Sequence changes in a minibinder against a Blastopirellula Fur family regulator

The binder covered a largely nonpolar patch of helices and loops near the amino terminus of its target, a Fur family transcriptional regulator from Blastopirellula. Acidic side chains lay along one edge of the patch, and a loop bearing serine and arginine lay at another.

Target sequence: MTQQNRRPIIERILLTPARLAQLMERSKVRVTEARMDVLACLVAASRPLTHHEIAALLPQYDASTIFRGLTEFAASNIVWRIETGETDRFFEIADFRFDGESAPRHPHFYCVKCGELRCLRDVSLEQSVSILLGISDIKPTDLLVKGLCLCCRHDAP

Starting binder, 79 residues: GRELSPEEIEREGREKLEERMEEVRRAKRSGKDEKAFEMAAIKLFPFYIYLQRQFAKAGIEPLSEEEYQEQARAVFGDN

In silico complex, binder last:
Amino acid sequence: MTQQNRRPIIERILLTPARLAQLMERSKVRVTEARMDVLACLVAASRPLTHHEIAALLPQYDASTIFRGLTEFAASNIVWRIETGETDRFFEIADFRFDGESAPRHPHFYCVKCGELRCLRDVSLEQSVSILLGISDIKPTDLLVKGLCLCCRHDAP
Amino acid sequence: GRELSPEEIEREGREKLEERMEEVRRAKRSGKDEKAFEMAAIKLFPFYIYLQRQFAKAGIEPLSEEEYQEQARAVFGDN
């Protein structure tokens, strides 16, 4: 767990309103109060959040306003949307450094029994597809491994 | 509802920010509940962003970024 390539939380929460606005403006996303607040939640988070978790953190906005902001961020590559095929989508900040570099896209693991979503930050998405799986004629955008986590595997029939 | 004076907005805002900082301190001191610490941190930063906006709307001098950053470092750093 100590080998994640993510900035420590202290570095993320020292950002200012001006820096968050700059991120949106560089990505051509119009700055609104709701979008600022949604982005701040994702910046502060150590893991992907669901739409419902973000809505619970921001009760002053209705769920549709939050969802529209997340959709715009995903379309602008500020946020990665992780689809699991289940009821909720997960959202993870893609670019929190504000220097024109973003964290490399990474695979995720989803436990089909307990719903845990785990970031595989030390694994390259592109190398996983091309080198480990022998698939070289595509540009991968996501890799999701579904299965049972260790705890749920012991409870499997 | 109730309309707050600029002085009340500033006082209540600073009090709430301090409460959120204290929530982080408590979660950090416990050391046993990583989820509580994470949630306190996730609540603090968006509230700070919101508060800067509310002070600006009320014509109040915004919180000093340096002051906030010093407080945040004291709470989240190696102390």
């Amino acid at each position: 767990m100590t080998q994640q390539n993510r900035r420590p939380i202290i570095e993320r929460i020292l950002l200012t309103p001006a820096r968050l606005a700059q991120l949106m403006e560089r990505s051509k996303v119009r700055v609104t109060e709701a979008r600022m607040d949604v982005l701040a939640c994702l910046v502060a988070a150590s893991r992907p959040l669901t739409h419902h978790e973000i809505a619970a953190l921001l009760p002053q906005y209705d769920a549709s306003t939050i969802f529209r902001g997340l959709t715009e961020f995903a379309a602008s590559n500020i946020v990665w949307r992780i689809e699991t095929g289940e009821t909720d989508r997960f959202f993870e900040i893609a670019d929190f450094r504000f220097d024109g570099e973003s964290a490399p896209r990474h695979p995720h693991f989803y436990c089909v029994k307990c719903g845990e979503l785990r970031c595989l930050r030390d694994v390259s998405l592109e190398q996983s597809v091309s080198i480990l799986l022998g698939i070289s004629d595509i540009k991968p955008t996501d890799l999701l491994v579904k299965g049972l986590c260790l705890c749920c595997r012991h409870d499997a029939p | 509802g109730r309309e707050l004076s600029p002085e009340e907005i500033e006082r209540e805002g600073r009090e709430k920010l301090e409460e959120r900082m204290e929530e982080v301190r408590r979660a950090k001191r416990s050391g046993k509940d990583e989820k509580a610490f994470e949630m306190a941190a996730i609540k603090l930063f968006p509230f700070y962003i919101y508060l800067q906006r509310q002070f600006a709307k009320a014509g109040i001098e915004p919180l000093s970024e340096e002051e906030y950053q010093e407080q945040a470092r004291a709470v989240f750093g190696d102390n």

All structures and effects described here came from computational prediction, not measurement, and real binding may differ. Each design was made from the parent sequence, meaning the best binder up to that point, and compared with it. Mutated residues always belong to the binder.

Design 1. Binding was evaluated for Glu38→Gly, which was predicted to hurt it severely. In the binder's second helix, Glu38 had formed a hydrogen bond to target Ser46 and a salt bridge with target Arg47. Glycine can make neither side-chain interaction and also tends to destabilize helices. The model could not place the mutant reliably, and Glu38 was retained.

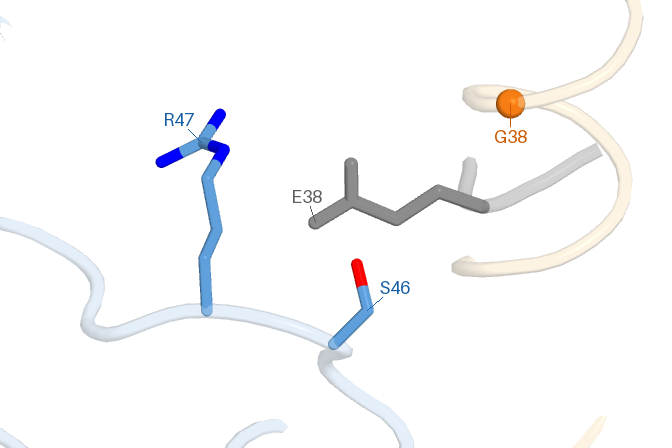
Glu38→Gly beside target Ser46 and Arg47, with the old side chain in gray, the new in orange and target residues in blue. In every panel, a dashed line is a polar contact in that particular model; the description keeps to bonds found in a majority of the models.

Design 2. The prediction for Ile42→Val, Tyr48→Arg, Glu65→Ser and Gln69→Asn together was a large loss. Ile42 had rested against target Ala44, Ala45 and Leu57, while Tyr48 only grazed the surface. In the third helix, Glu65 had touched target Thr16, and Gln69 had hydrogen-bonded to the backbone of target Leu14. Shorter side chains may have fallen short of these partners, but no dependable complex emerged to show which mattered. The set was discarded.

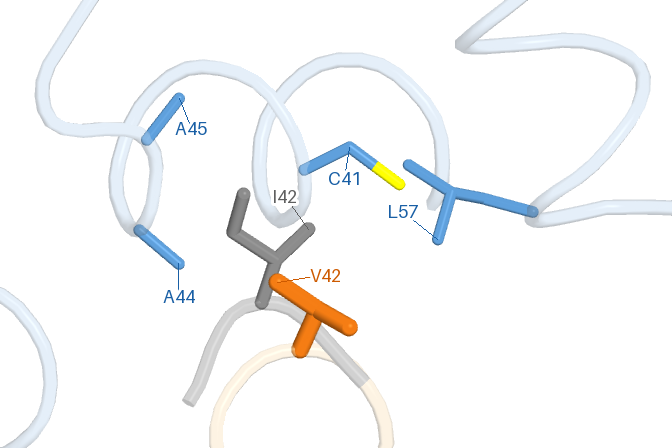
Ile42→Val, overlaid on the parent pose, with target Cys41, Ala44, Ala45 and Leu57.

Design 3. When Glu38→Gln was applied, predicted binding went down. Glutamine kept the hydrogen bond to target Ser46 but lost the salt bridge and packing with target Arg47. New contact between binder Tyr48 and target Pro17 did not compensate. Because glutamine is nearly the shape of glutamate, the result suggested that the negative charge was useful, and the parent sequence stood.

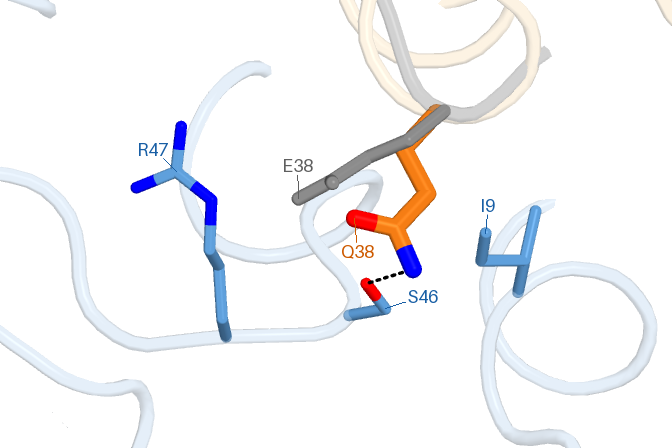
Glu38→Gln with target Ile9, Ser46 and Arg47.

Design 4. Versus the parent sequence, Tyr50→Asn was predicted to bind worse. Tyr50, in the second helix, had only brushed target Asp37, and asparagine made no lasting contact. Elsewhere, binder Arg53 lost its salt bridge with target Glu33, and binder Gln69 lost its hydrogen bond to the target backbone. The ring may therefore have helped indirectly, by holding the binder in shape, and it was kept.

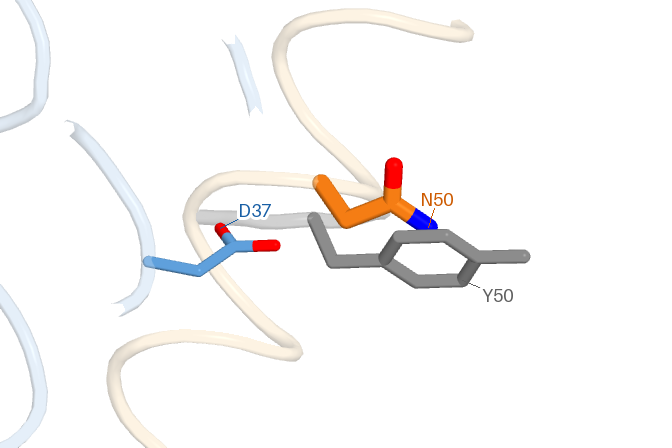
Tyr50→Asn with target Asp37.

Design 5. Binding was evaluated for Met39→Leu, which neither helped nor hurt it appreciably in the model. Met39 lay in the second helix at the rim of the interface, just reaching target Leu57. Leucine gave up that marginal contact but preserved the nonpolar character of the position. The parent sequence kept methionine.

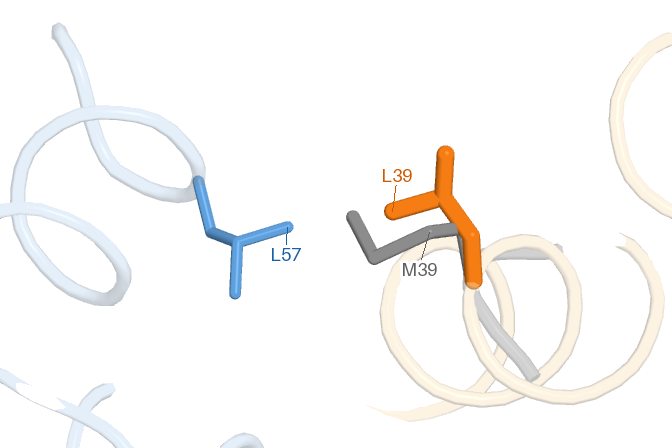
Met39→Leu with target Leu57.

Design 6. The computed result for Glu38→Arg, Ile42→Ala, Pro46→Leu and Ile49→Phe was a heavy loss. All lay in the second helix. The first put a positive charge where glutamate had paired with target Arg47. The others reshaped the nonpolar face, where Pro46 had met target Ala40 and Cys41, and Ile49 had met target Pro17, Leu20 and Ala40. Repulsion and poor fit were both plausible, but the binder's placement was too uncertain to separate them, and nothing was carried forward.

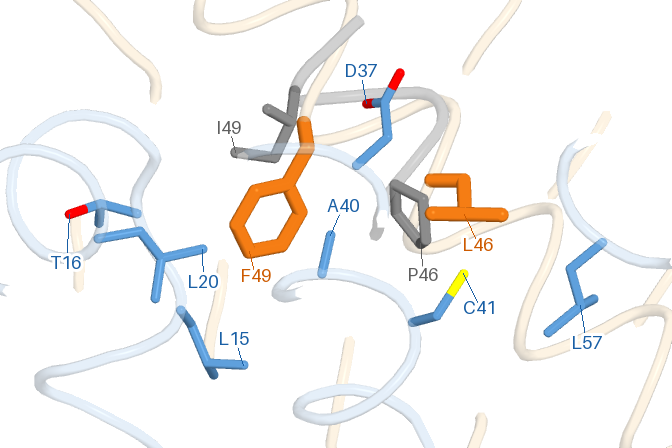
Ile49→Phe and Pro46→Leu with target Leu15, Thr16, Leu20, Asp37, Ala40, Cys41 and Leu57.

Design 7. With Phe45→Lys in the binder, expected binding fell sharply. Phe45 projected from the second helix into a hydrophobic pocket lined by target Ile13, Leu15, Leu20, Ala40, Val43 and Ala44. Lysine would have replaced a broad ring with a thin chain and buried a charge without a partner. No convincing complex formed, and the mutation was rejected.

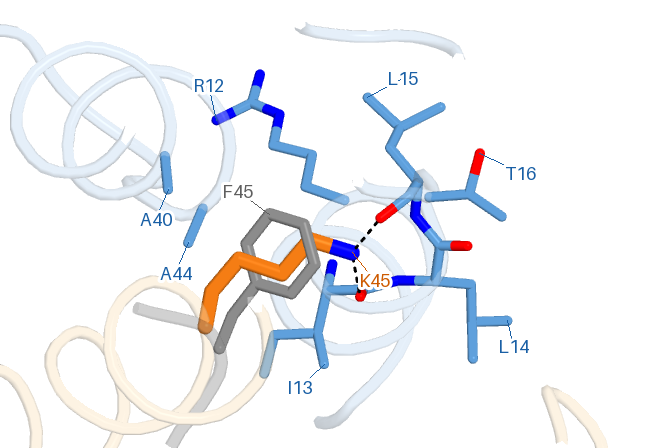
Phe45→Lys with target Arg12 through Thr16, Ala40 and Ala44.

Design 8. Against the parent sequence, Phe45→Glu was predicted to bind far worse. This mutant also lacked a reliable binding mode and was dropped. Since both signs of charge fared badly in the same pocket, the likely causes were the lost ring and the cost of stripping water from an ionized group.

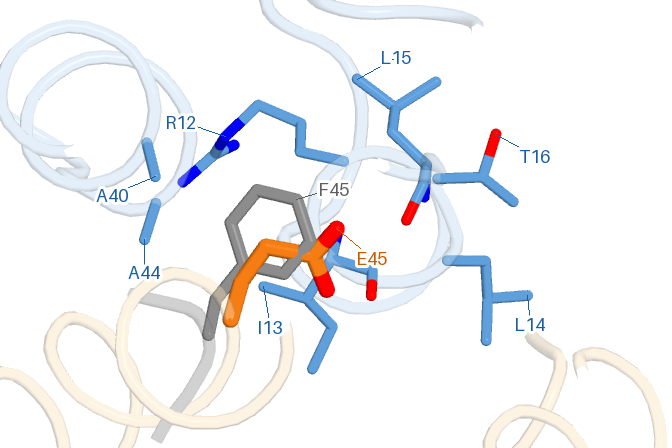
Phe45→Glu, overlaid on the parent pose, with target Arg12 through Thr16, Ala40 and Ala44.

Design 9. Binding was evaluated for Ile42→Phe, Arg53→Lys, Lys57→Phe and Gln69→Met, which together were predicted to impair it greatly. Late in the second helix, Arg53 had formed salt bridges with target Glu33 and Asp37, and Lys57 with Glu33. Lysine spans neighboring carboxylates less readily than arginine, and phenylalanine has no charge. The other mutations added bulk at binder position 42 and removed the hydrogen-bonding amide at 69. With no trustworthy structure, the loss could not be apportioned, and the parent sequence remained.

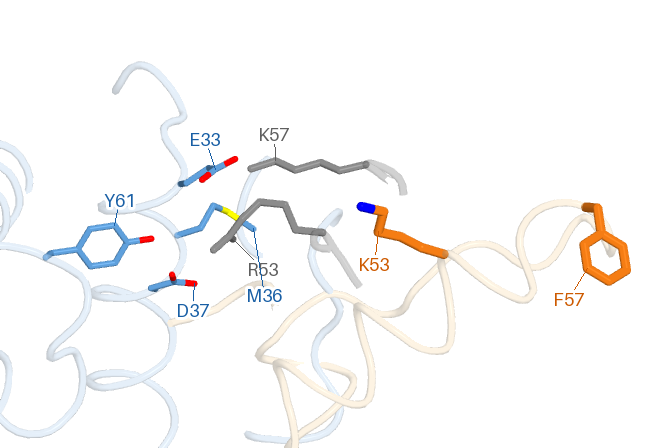
Lys57→Phe and Arg53→Lys, overlaid on the parent pose, with target Glu33, Met36, Asp37 and Tyr61.

Design 10. The binding prediction for Phe45→Tyr was a gain. Tyrosine preserved the ring's contacts throughout the hydrophobic pocket and added a hydrogen bond to the backbone of target Leu15. A polar group can evidently suit this pocket when it is uncharged, finds a partner and leaves the packing intact. This design became the parent sequence.

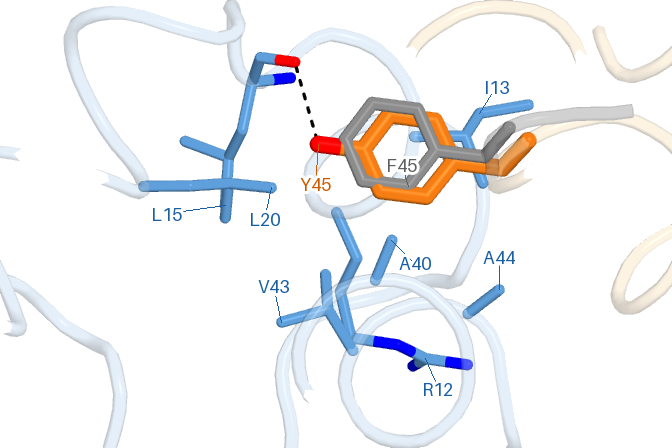
Phe45→Tyr with target Arg12, Ile13, Leu15, Leu20, Ala40, Val43 and Ala44.

Design 11. When Lys35→Arg, Met39→Gly, Tyr48→Lys and Tyr50→Arg were applied, modelled binding dropped steeply. Of these second-helix residues, only Tyr48 had packed firmly on the target, at Pro17. The mutant could not be positioned with confidence, and the sparse original contacts did not explain so large an effect. Losing both rings and introducing glycine may have unsettled the binder's fold. The set was not adopted.

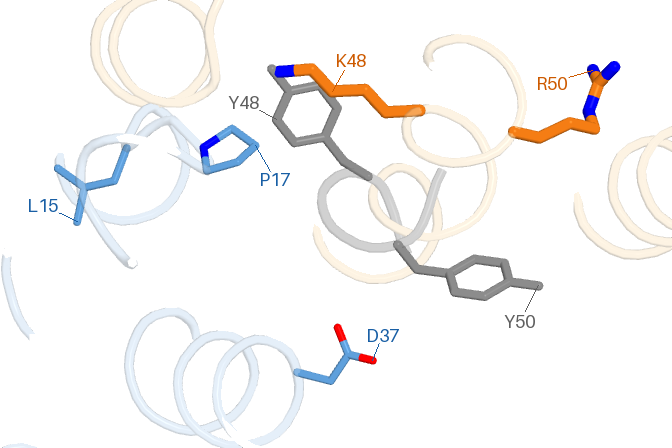
Tyr48→Lys and Tyr50→Arg, overlaid on the parent pose, with target Leu15, Pro17 and Asp37.

Design 12. Versus the parent sequence, the combination of Tyr45→Asn, Arg53→Ala, Tyr68→Glu and Ala72→Met was expected to bind much worse. It removed the pocket-filling ring and the arginine that paired with the target's acidic edge. In the third helix, it also removed Tyr68, which had hydrogen-bonded to the backbone of target Ile13, and enlarged the nearby Ala72. Any of these could have contributed to the poorly defined complex, and all were discarded.

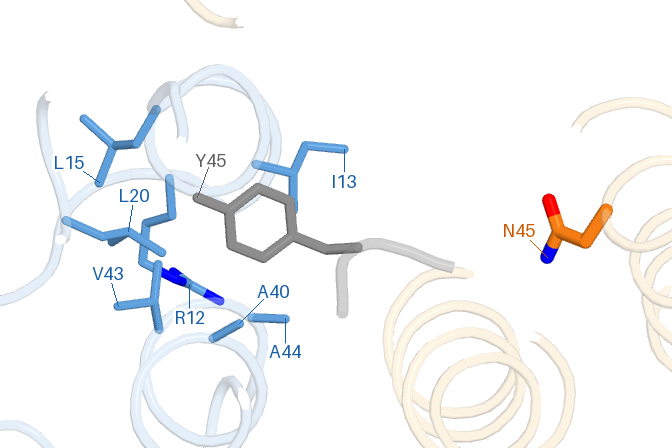
Tyr45→Asn, overlaid on the parent pose, with target Arg12, Ile13, Leu15, Leu20, Ala40, Val43 and Ala44.

Design 13. Binding was evaluated for Pro46→Leu, which left the prediction about level. Leucine still met target Ala40 and Cys41 and extended to Asp37 and Leu58, while binder Tyr68 gained contact with target Leu14. However, binder Tyr45 lost contact with target Leu20, and binder Ile49 with target Ala40. The gains and losses appeared to cancel, so Pro46 stayed. This mutation alone was thus an unlikely explanation for design 6.

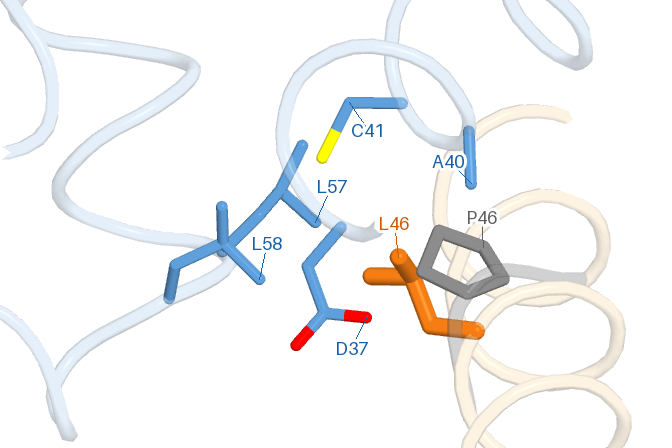
Pro46→Leu with target Asp37, Ala40, Cys41, Leu57 and Leu58.

Design 14. The prediction for Ile49→Met, Arg53→Glu, Glu65→Arg and Ala72→Asn was a major loss. Glutamate at binder position 53 would have faced target Glu33 and Asp37, turning attraction into repulsion. The set also placed a flexible chain at the snug Ile49 site and altered the third helix near target Leu14 and Thr16. The model offered no firm arrangement in which to weigh these effects, and the parent sequence was unchanged.

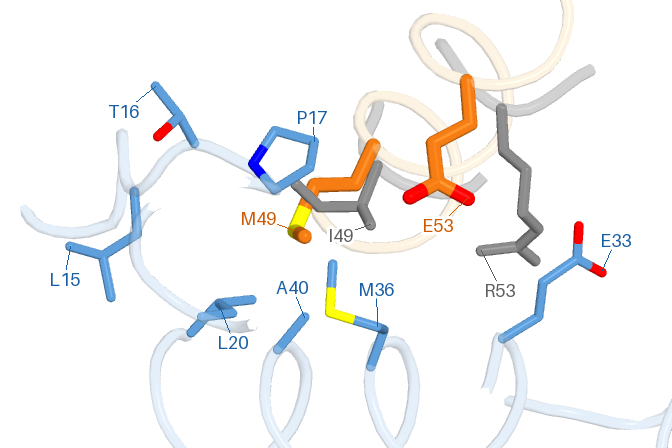
Ile49→Met and Arg53→Glu, overlaid with target Leu15, Thr16, Pro17, Leu20, Glu33, Met36 and Ala40.

Design 15. With Met39→Glu applied, predicted binding went far down. Met39 had made only glancing contact with target Arg47 and Leu57, so lost contacts did not account for the absence of a well-defined complex. Leucine had been tolerated here, which suggested that the position preferred a nonpolar side chain despite the nearby arginine. Methionine was retained.

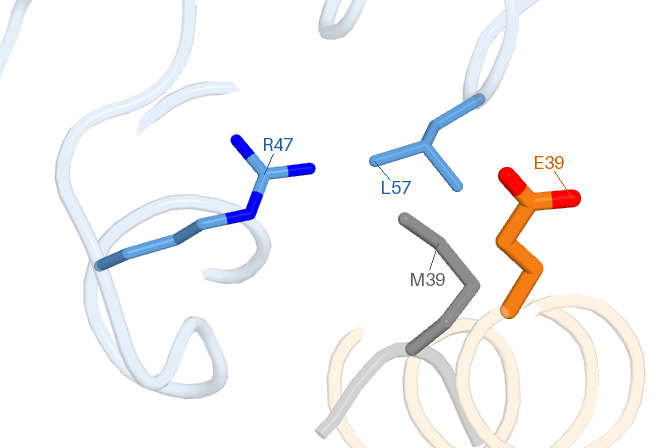
Met39→Glu with target Arg47 and Leu57.

Design 16. Versus the parent sequence, the combination of Val24→Ala, Lys35→Arg, Lys43→Arg and Ala56→Lys was predicted to bind better. Ala24, in the first helix, and Lys56, in the second, made no persistent target contact. Arg43 grazed target Leu57 as lysine had, and Arg35 came near the like charge of target Arg47. Elsewhere, binder Glu38 gained packing on target Ser46, and binder Arg53 gained a hydrogen bond to target Tyr61. The benefit was probably indirect and could not be credited to any one mutation. All four entered the parent sequence.

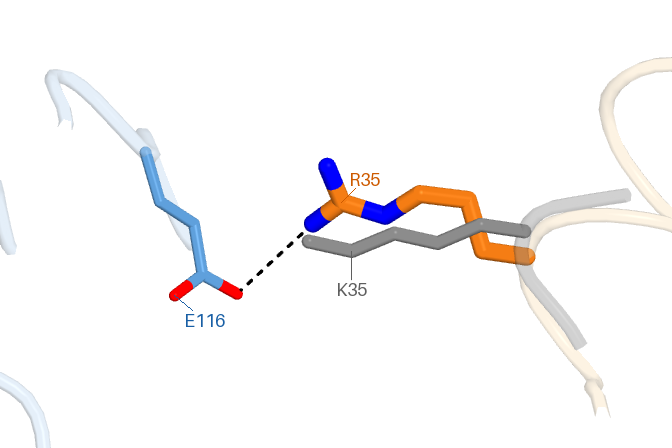
Lys35→Arg with target Glu116.

Design 17. Binding was evaluated for Glu34→Leu, Ala41→Lys, Tyr45→Trp and Ile49→Leu, which were computed to weaken it drastically. In the second helix, Glu34 had lain clear of the target, but Ala41 had been close to target Ile9, Ile13 and Ala44, a poor setting for a long, charged chain. Tryptophan may have overfilled the pocket, and leucine branches differently from isoleucine. No reliable complex was available to test these explanations, and the set was rejected.

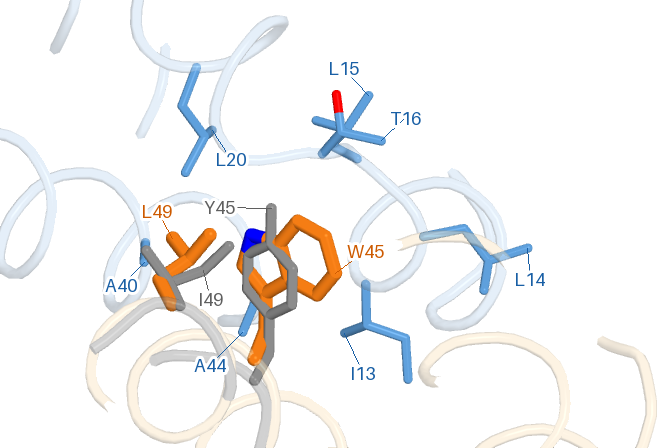
Tyr45→Trp and Ile49→Leu, overlaid on the parent pose, with target Ile13 through Thr16, Leu20, Ala40 and Ala44.

Design 18. The modelled result for Ile49→Val was a large loss. Valine is only one carbon smaller, yet the binder no longer found a definite position on the target. Ile49 had packed against target Pro17, Leu20 and Ala40, and its full length was probably needed to span them. Isoleucine was kept.

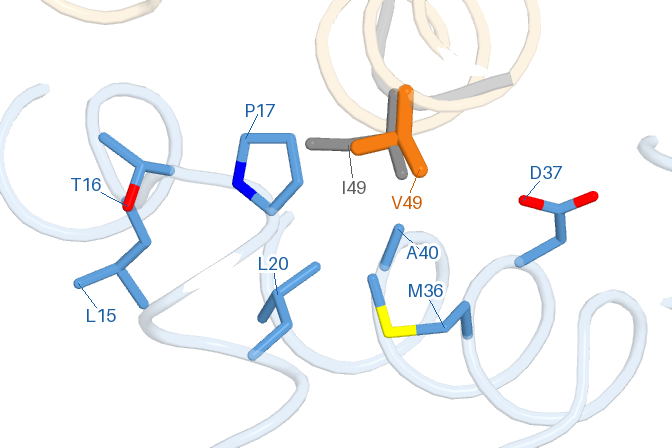
Ile49→Val, overlaid on the parent pose, with target Leu15, Thr16, Pro17, Leu20, Met36, Asp37 and Ala40.

Design 19. When Arg35→Leu, Tyr45→Leu, Leu51→Tyr and Arg53→Ser were applied, expected binding declined greatly. Within the second helix, Leu51 had not engaged the target, and replacing Arg35 removed a possible repulsion. However, Leu45 lacked the ring and hydroxyl that had suited the pocket, and Ser53 was too short and uncharged to replace arginine's links to target Glu33, Asp37 and Tyr61. These were plausible but unseparated causes of an ill-defined complex, and the mutations were dropped.

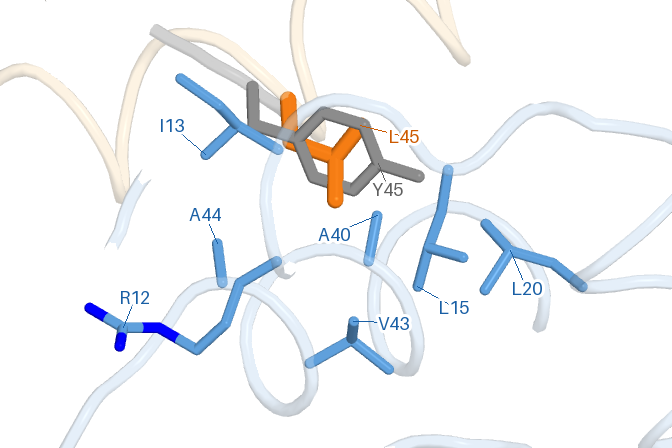
Tyr45→Leu with target Arg12, Ile13, Leu15, Leu20, Ala40, Val43 and Ala44.

The best binder overall was design 16, which carried Val24→Ala, Lys35→Arg, Lys43→Arg, Phe45→Tyr and Ala56→Lys. It had a confidently modelled interface and was predicted to bind far better than the starting sequence.

Final sequence: GRELSPEEIEREGREKLEERMEEARRAKRSGKDERAFEMAAIRLYPFYIYLQRQFKKAGIEPLSEEEYQEQARAVFGDN

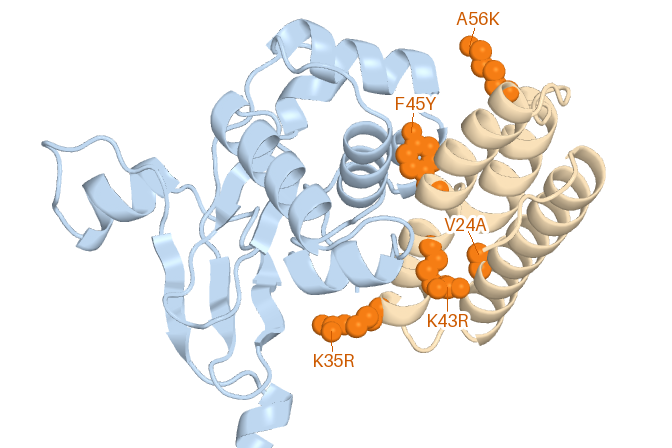
The final complex, with the target in pale blue, the binder in pale orange and side chains differing from the start as orange spheres.

The predictions favored a closely fitted nonpolar center on the binder's second helix. Position 45 called for an aromatic ring, preferably tyrosine, to fill the pocket and reach the backbone of target Leu15. Position 49 favored isoleucine, while 46 accepted proline or leucine. Binder Ile42 extended this face, and Tyr68, Gln69, Arg73 and Phe76 of the third helix covered the stretch from target Ile9 to Leu14, although none of these was tested alone.

At the edges, the predictions favored glutamate at binder position 38, beside target Ser46, even though its salt bridge with target Arg47 was no longer evident in the final model. Binder Arg53 and Lys57 complemented the target's acidic edge, but were changed only in combinations. The changes to avoid, according to the model, were a charge at position 45, a shorter side chain at 49, glycine or glutamine at 38, glutamate at 39 and asparagine at 50.